The target was a cupin domain-containing protein from Bacteroidota.

Target sequence: MSKFLKNLCSQERNISLNSQFKITTLLFLCLMGCKNKTTIPDPLQAGWNNQSVCVVVEDNPKIRVLKCTFPPGVGHERHYHAAHFGYTIKGSKFRIKDTTGTREIDVPTGTEFYNEGIEWHEVLNIGDSIAEFLIIEPKTNSDK

Starting minibinder sequence: GGGEEEEYTLRTMLLFFLLHMAIAEYIRRTVRRYYRRRGYSRREAEEAAQATIMAVALLFLLL

Structure prediction before any mutation:
């Protein structure tokens, strides 16, 4: 009798503890599954009308190099950049939208730039020539 | 007041939640690092990490 009752109490306590863990797991899954917004894509993942605008020229442990091409009226949907160096192979006029607003600028052939990173931007070739850029992304030993 | 069992239950569930968070953070860092080193985008690495966390949590339900 006493041993049987002790076993029943132990079983009930174990079931209750297991139930507590599984309830916590279900709550955790709900919290993780309710996250809004996918992460902002990188330049290779982002495209224009479901088509890629960049191709990989080089990808090794030290650098990734992209060549991105924009015919007139083609842009690059919202994306982020890590630290990168850019070179304008062929320029055009661009509309650029970022966290600070929207601007329209001429980007001459041969323009070079370095940026530590861009949280996000969207660009559109509003000129009448095909634009082309080389984007050089250094890789680090630690993922900063 | 009330019962010590209610206090133990709340403390136990809090500890379980903290354990889930710790395991998830470990998985996220590990999986993200793995994929980023192999040239995958930040998005792909984050998606893989999230999927792994969800898969592990689902396995916890089956045990």
């Amino acid at each position: 009798m006493s041993k049987f009752l002790k076993n029943l109490c132990s079983q009930e306590r174990n079931i209750s503890l297991n139930s507590q863990f599984k309830i916590t797991t279900l709550l955790f899954l709900c919290l993780m599954g309710c996250k809004n917004k996918t992460t902002i894509p990188d330049p290779l993942q982002a495209g224009w009308n479901n088509q890629s605008v960049c191709v990989v020229v080089e990808d090794n442990p030290k650098i990734r190099v992209l060549k991105c091409t924009f015919p007139p009226g083609v842009g690059h949907e919202r994306h982020y950049h890590a630290a990168h160096f850019g070179y304008t192979i062929k320029g055009s006029k661009f509309r650029i939208k970022d966290t600070t607003g929207t601007r329209e600028i001429d980007v001459p052939t041969g323009t070079e730039f370095y940026n530590e990173g861009i949280e996000w931007h969207e660009v559109l070739n509003i000129g009448d020539s095909i634009a082309e850029f080389l984007i050089i992304e250094p890789k680090t030993n630690s993922d900063k | 007041g009330g019962g010590e069992e209610e206090e133990y239950t709340l403390r136990t569930m809090l500890l379980f939640f903290l354990l889930h968070m710790a395991i998830a953070e470990y998985i996220r860092r590990t999986v993200r690092r793995y994929y980023r080193r192999r040239g995958y985008s930040r998005r792909e690495a984050e998606e893989a990490a999230q999927a792994t966390i969800m898969a592990v949590a689902l396995l916890f339900l089956l045990l």

All structures and effects on binding were computed rather than measured, and may be mistaken.

## Variant 1: M13K, R42W

The mutations fell in binder helices 1 and 2, respectively. The starting design could not be placed reliably on the target, so neither original residue had known partners. The variant was predicted to bind more weakly. It too lacked a dependable placement, leaving the comparison uncertain and unexplained.

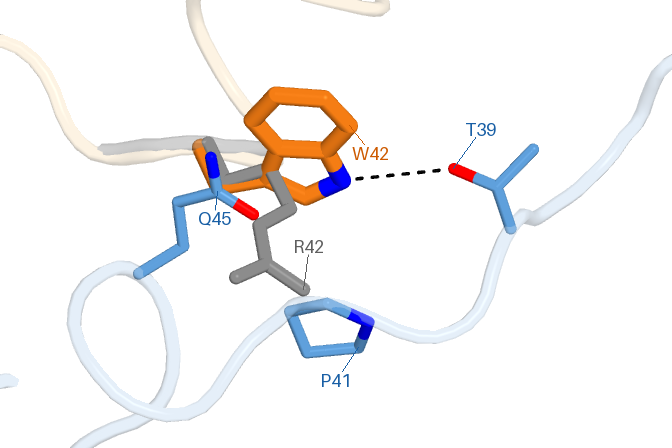
R42W near target T39, P41 and Q45, with the parent overlaid on the new pose (old side chain gray, new orange, target residues blue). Throughout, dashed lines are the polar contacts of just the one model drawn; the text goes by what most predictions agree on, which may be fewer bonds.

## Variant 2: T9I, M13Q, A24V, R28W

These helix 1 residues had no established contacts. Predicted affinity was lower after their replacement, and the binding site remained unresolved.

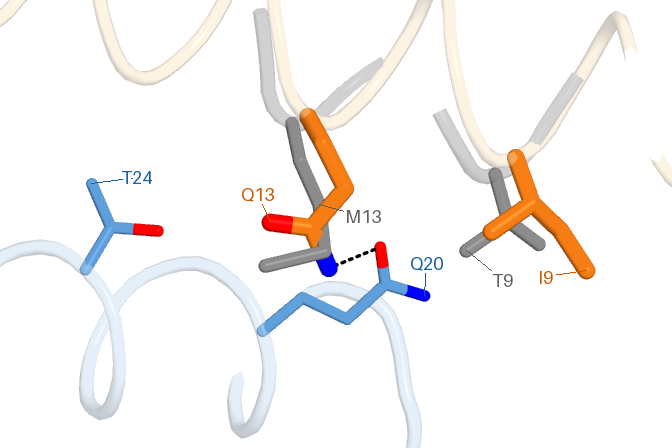
M13Q and T9I near target Q20 and T24, with the parent overlaid.

## Variant 3: F16L, R36H, L58F, L62M

The mutations spanned both helices, at positions with no assigned partners. They were predicted to be tolerated but brought no gain, and the binder's position stayed uncertain.

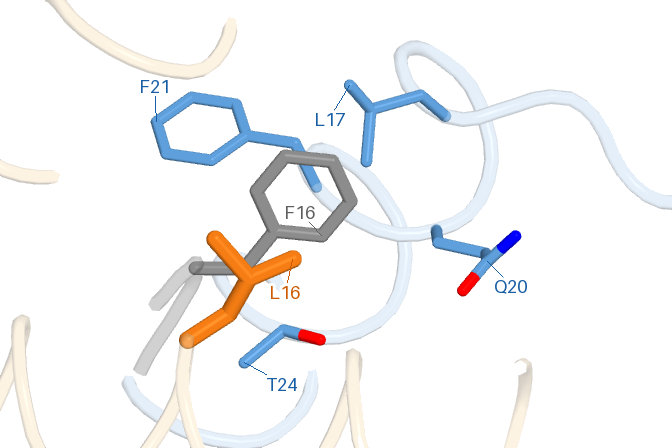
F16L near target L17, Q20, F21 and T24.

## Variant 4: F60L

Leucine replaced a helix 2 phenylalanine whose contacts were unknown. Predicted binding was essentially unchanged, which said little without a defined interface.

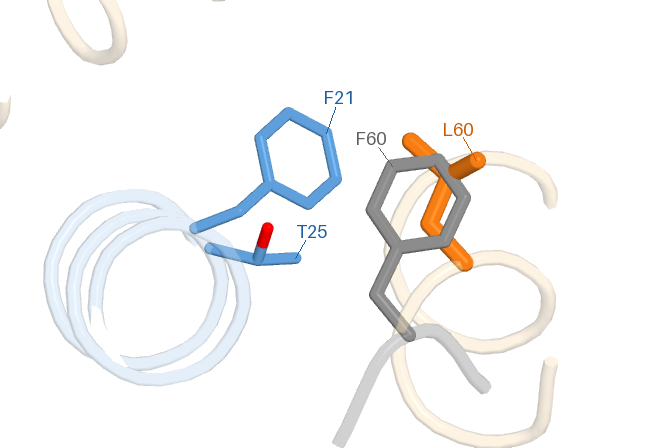
F60L near target F21 and T25.

## Variant 5: M13Q, L61K

Hydrophobic residues without known partners, one in each helix, became polar. This was predicted to weaken binding. Every replacement of M13 so far had accompanied a decline, although none was tested alone or gave a reliable structure.

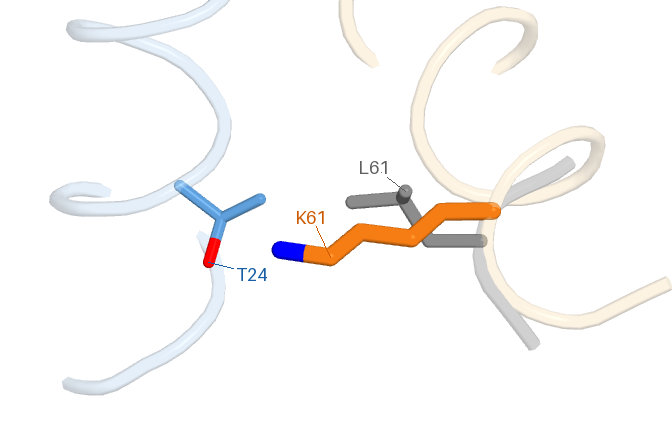
L61K near target T24, with the parent overlaid.

## Variant 6: E44L, L58M

Both helix 2 residues lacked assigned contacts. Predicted affinity barely moved, no clear binding mode emerged, and the starting design remained the parent.

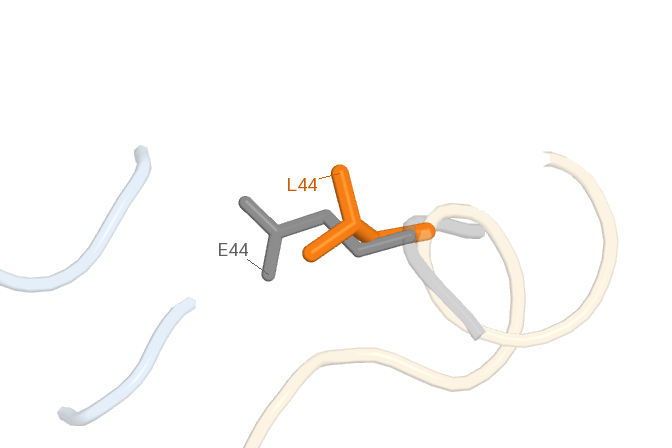
E44L, with the parent overlaid and no target residue close enough to draw.

## Variant 7: R42E, Q50H

These mutations reversed a charge and introduced an imidazole in helix 2, where neither old residue had defined partners. The variant was predicted to bind more tightly and became the parent.

An interface was now resolved. Binder H50 lay against target M32 and hydrogen-bonded to its backbone. Binder E42 made a backbone hydrogen bond to target E77, despite their like charges. Either mutation could have helped settle the binder.

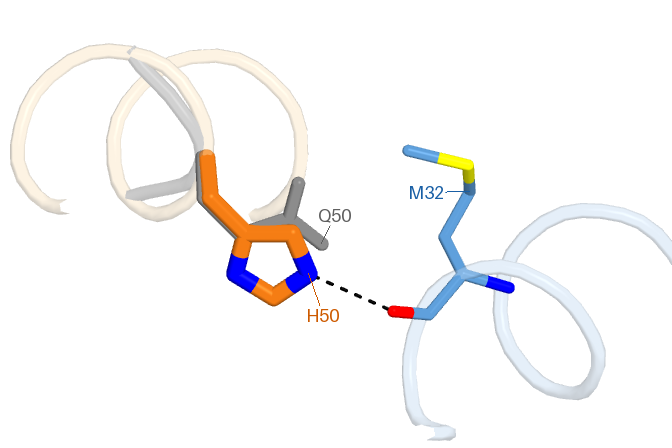
Q50H beside target M32, with the parent overlaid.

## Variant 8: R43Q

In helix 2, binder R43 had rested against target R78, bringing positive charges together. Glutamine was predicted to stabilize the complex greatly and was carried forward.

Q43 kept the contact, and binder E47 gained a salt bridge to target R78. Removing the positive charge probably relieved repulsion and let the target arginine pair with the glutamate.

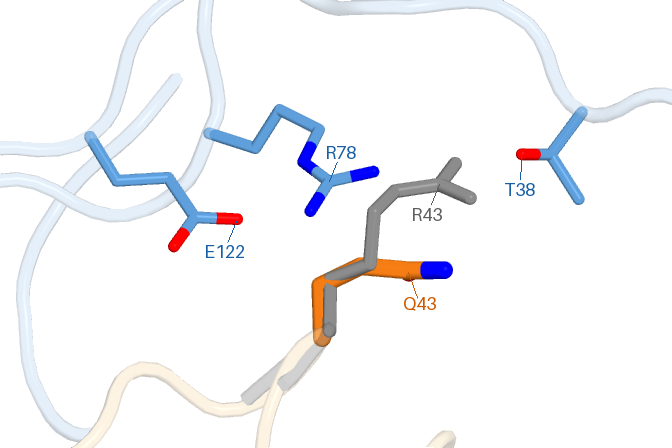
R43Q with target T38, R78 and E122.

## Variant 9: G2D, E44R, F60M, L63H

Binder E44 had formed a salt bridge with target K97 while lying close to the like-charged E122. Binder F60 contacted target F21 and made a backbone hydrogen bond to K22. Binder L63 only grazed that lysine, and G2 had no consistent partner. The combination was predicted to be highly damaging and was discarded.

The binder shifted, and its R44 only brushed target R78 and E122. The salt bridge from binder R36 to target E77 disappeared, as did the contacts of binder S41 with target E122. M60 preserved the old interactions, H63 gained a backbone hydrogen bond to target K22, and D2 stayed unengaged. A long cation near target R78 and K97 was a plausible cause, though not an isolated one.

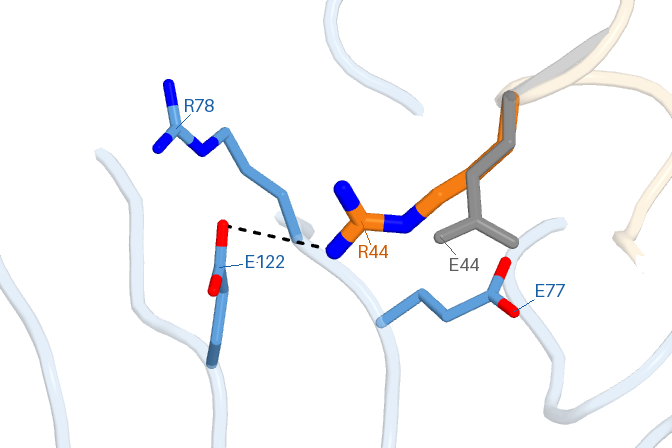
E44R with target E77, R78 and E122, with the parent overlaid.

## Variant 10: F16V, E44S, L58T, F60L

Binder F16 had touched target Q20, F21 and T24, while E44 sat between the opposite charges of target K97 and E122. Binder L58 skimmed target L29, and F60 engaged target F21 and K22. Predicted affinity was higher, and this variant became the parent.

S44 hydrogen-bonded to target R78, K97 and E122, and binder R38 and Y40 gained contacts with target R95. V16 retained target F21 and T24, although binder H20 lost the latter. T58 and L60 behaved like their predecessors. A small hydroxyl able to donate and accept hydrogen bonds probably suited the mixed charges, but serine was not tested alone.

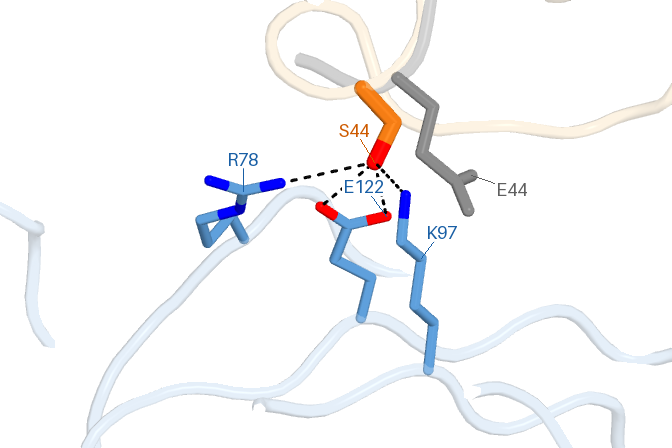
E44S with target R78, K97 and E122.

## Variant 11: M13L, S41Y

Binder M13 had packed against target Q20 and I23. S41, in the loop between the binder helices, was hydrogen-bonded to target E122. The pair was predicted to destabilize the complex severely and was dropped.

The binder could no longer be positioned reliably. Tyrosine may have been too bulky for the loop site, though losing the flexible methionine could also have mattered.

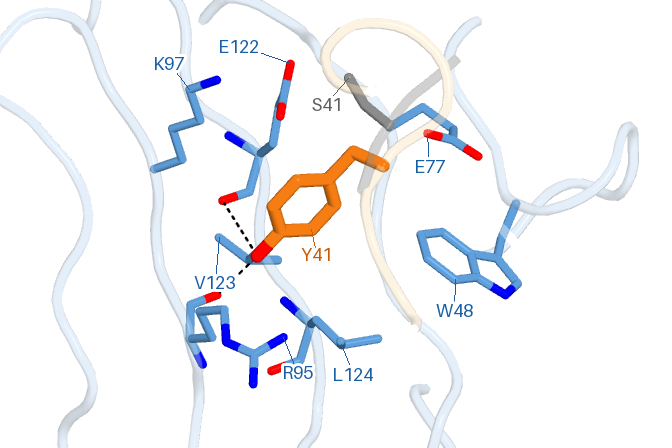
S41Y with target W48, E77, R95, K97 and E122 through L124.

## Variant 12: G2E, H20L, Q43E, A57L

Binder H20 had hydrogen-bonded to target T25 and contacted F21 and F28. Binder Q43 lay against target R78, A57 against target F28 and L29, and G2 marginally against target R13. The variant was predicted to bind more weakly and was not kept.

L20 touched target T24, T25 and F28 but could not form the hydrogen bond. E43 brought a negative charge near target E77, and E2 had no stable partner. L57 kept its neighbours, but binder I53 lost target F28 and L60 lost its bond to target K22. Lost hydrogen bonding, repulsion and crowding may all have contributed.

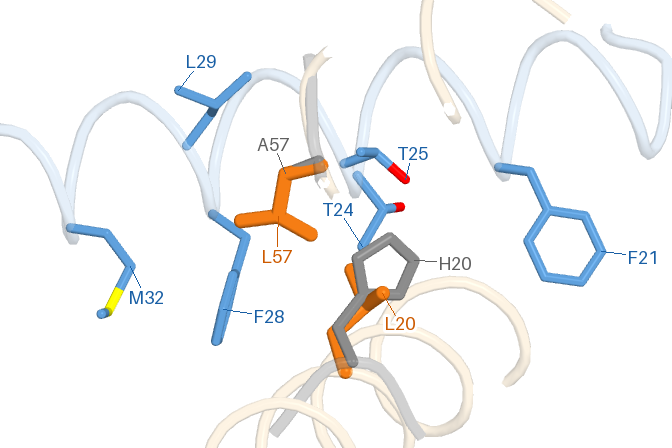
H20L and A57L with target F21, T24, T25, F28, L29 and M32.

## Variant 13: S41A, E42A

Binder S41 had hydrogen-bonded to target E122, and E42 had made a backbone bond to the like-charged target E77. The alanines were predicted to be tolerated, with no real gain, so the parent was retained.

A41 still touched target E122 without the hydrogen bond, and A42 preserved the backbone bond. Neither original side chain appeared essential, although relief of repulsion may have offset the lost bond.

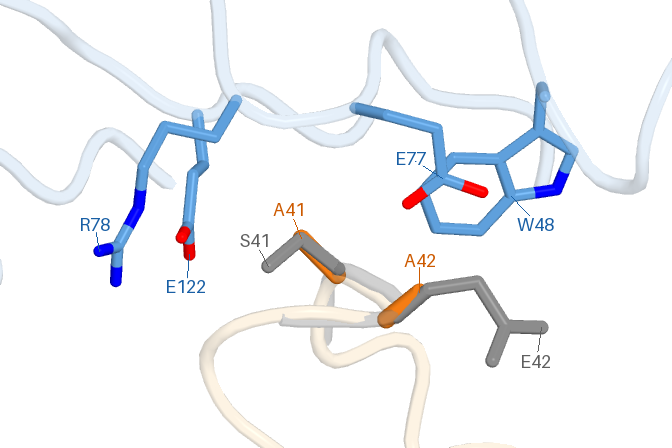
S41A and E42A with target W48, E77, R78 and E122.

## Variant 14: M54Q, L60I

Binder M54 had rested on target L29 and M32, while L60 contacted target F21 and made a backbone bond to K22. Predicted affinity was far lower, and the mutations were rejected.

No trustworthy placement remained. A polar amide was probably ill suited to the hydrophobic surface at position 54. The β-branched isoleucine might also have disturbed the end of helix 2.

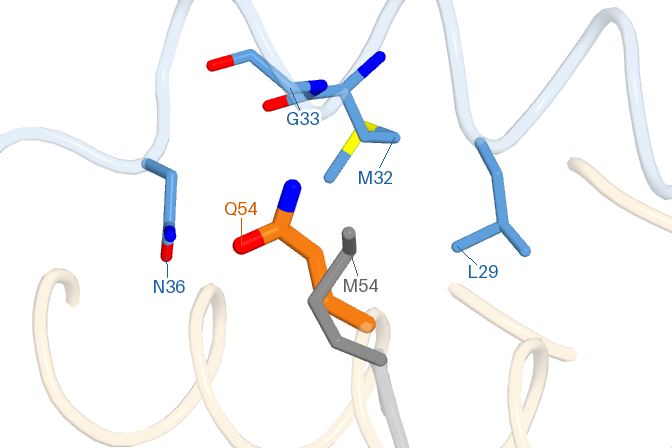
M54Q with target L29, M32, G33 and N36.

## Variant 15: T12R, L62Y

Binder T12 had only just reached target L17 and Q20, and L62 had grazed target K22. The mutations were predicted to strengthen binding and were carried forward.

R12 packed against target L17 and hydrogen-bonded to Q20. Y62 had no persistent partner, and binder L60 lost its bond to target K22. Arginine's long aliphatic stem and polar tip offered the likelier explanation, though the mutations were not separated.

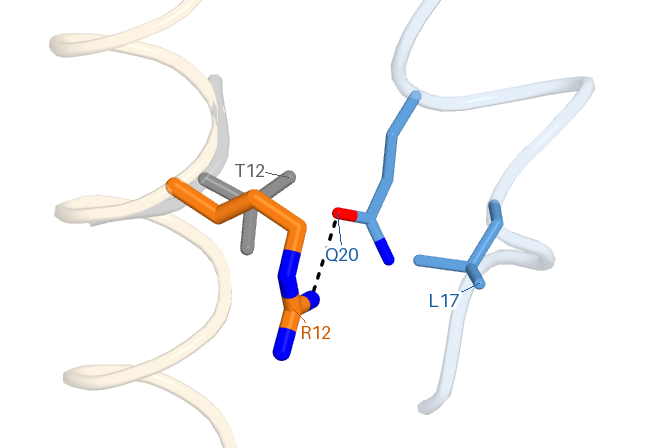
T12R with target L17 and Q20.

## Variant 16: R12I, H20F, S41T, Q43E

Binder R12, H20 and S41 had hydrogen-bonded to target Q20, T25 and E122, respectively, and Q43 had contacted target R78. The set was predicted to weaken binding sharply and was discarded.

I12 and F20 kept hydrophobic contacts but lost their hydrogen bonds. The binder shifted, with T41 meeting target A46, N50 and Q51, and E43 forming a salt bridge with target K37. Binder R36 lost target N49 and E77, and R38 lost its bond to target R95. The new contacts apparently did not compensate, but no single mutation could be blamed.

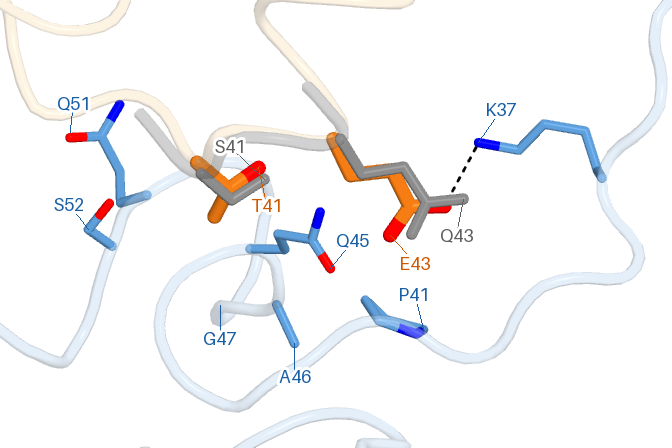
S41T and Q43E with target K37, P41, Q45 through G47, Q51 and S52, with the parent overlaid.

## Final design

Variant 15 was the best design, with a confidently modelled interface and far higher predicted affinity than the start. It carried T12R, F16V, R42E, R43Q, E44S, Q50H, L58T, F60L and L62Y.

Final sequence: GGGEEEEYTLRRMLLVFLLHMAIAEYIRRTVRRYYRRRGYSEQSAEEAAHATIMAVATLLLYL

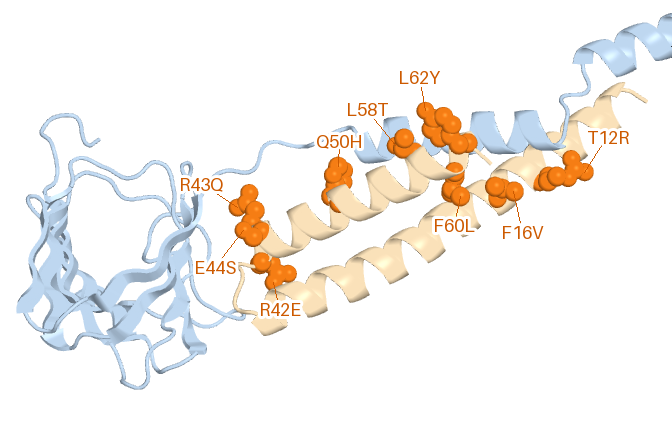
The final complex, with the target pale blue, the binder pale orange and side chains differing from the start as orange spheres.

The predictions favored hydrophobic coverage of the target's helical surface from L17 to M32. Binder M13, V16, F17, M21, A24, I53, M54, A57, L60 and L61 supplied it, notably around target F21, F28 and L29. Hydrogen-bonding side chains at binder positions 12, 20 and 50 complemented this packing by engaging target Q20, T25 and the M32 backbone.

At the charged patch of target E77, R78, R95, K97 and E122, the models favored a small residue at binder position 41, neutral glutamine at 43 and serine at 44, flanked by salt bridges from binder R36 and E47. The clearest feature to avoid was arginine at 43. Combined mutations also argued, less firmly, against glutamate at 43, arginine at 44, bulk at 41, a purely hydrophobic residue at 20 and a polar one at 54.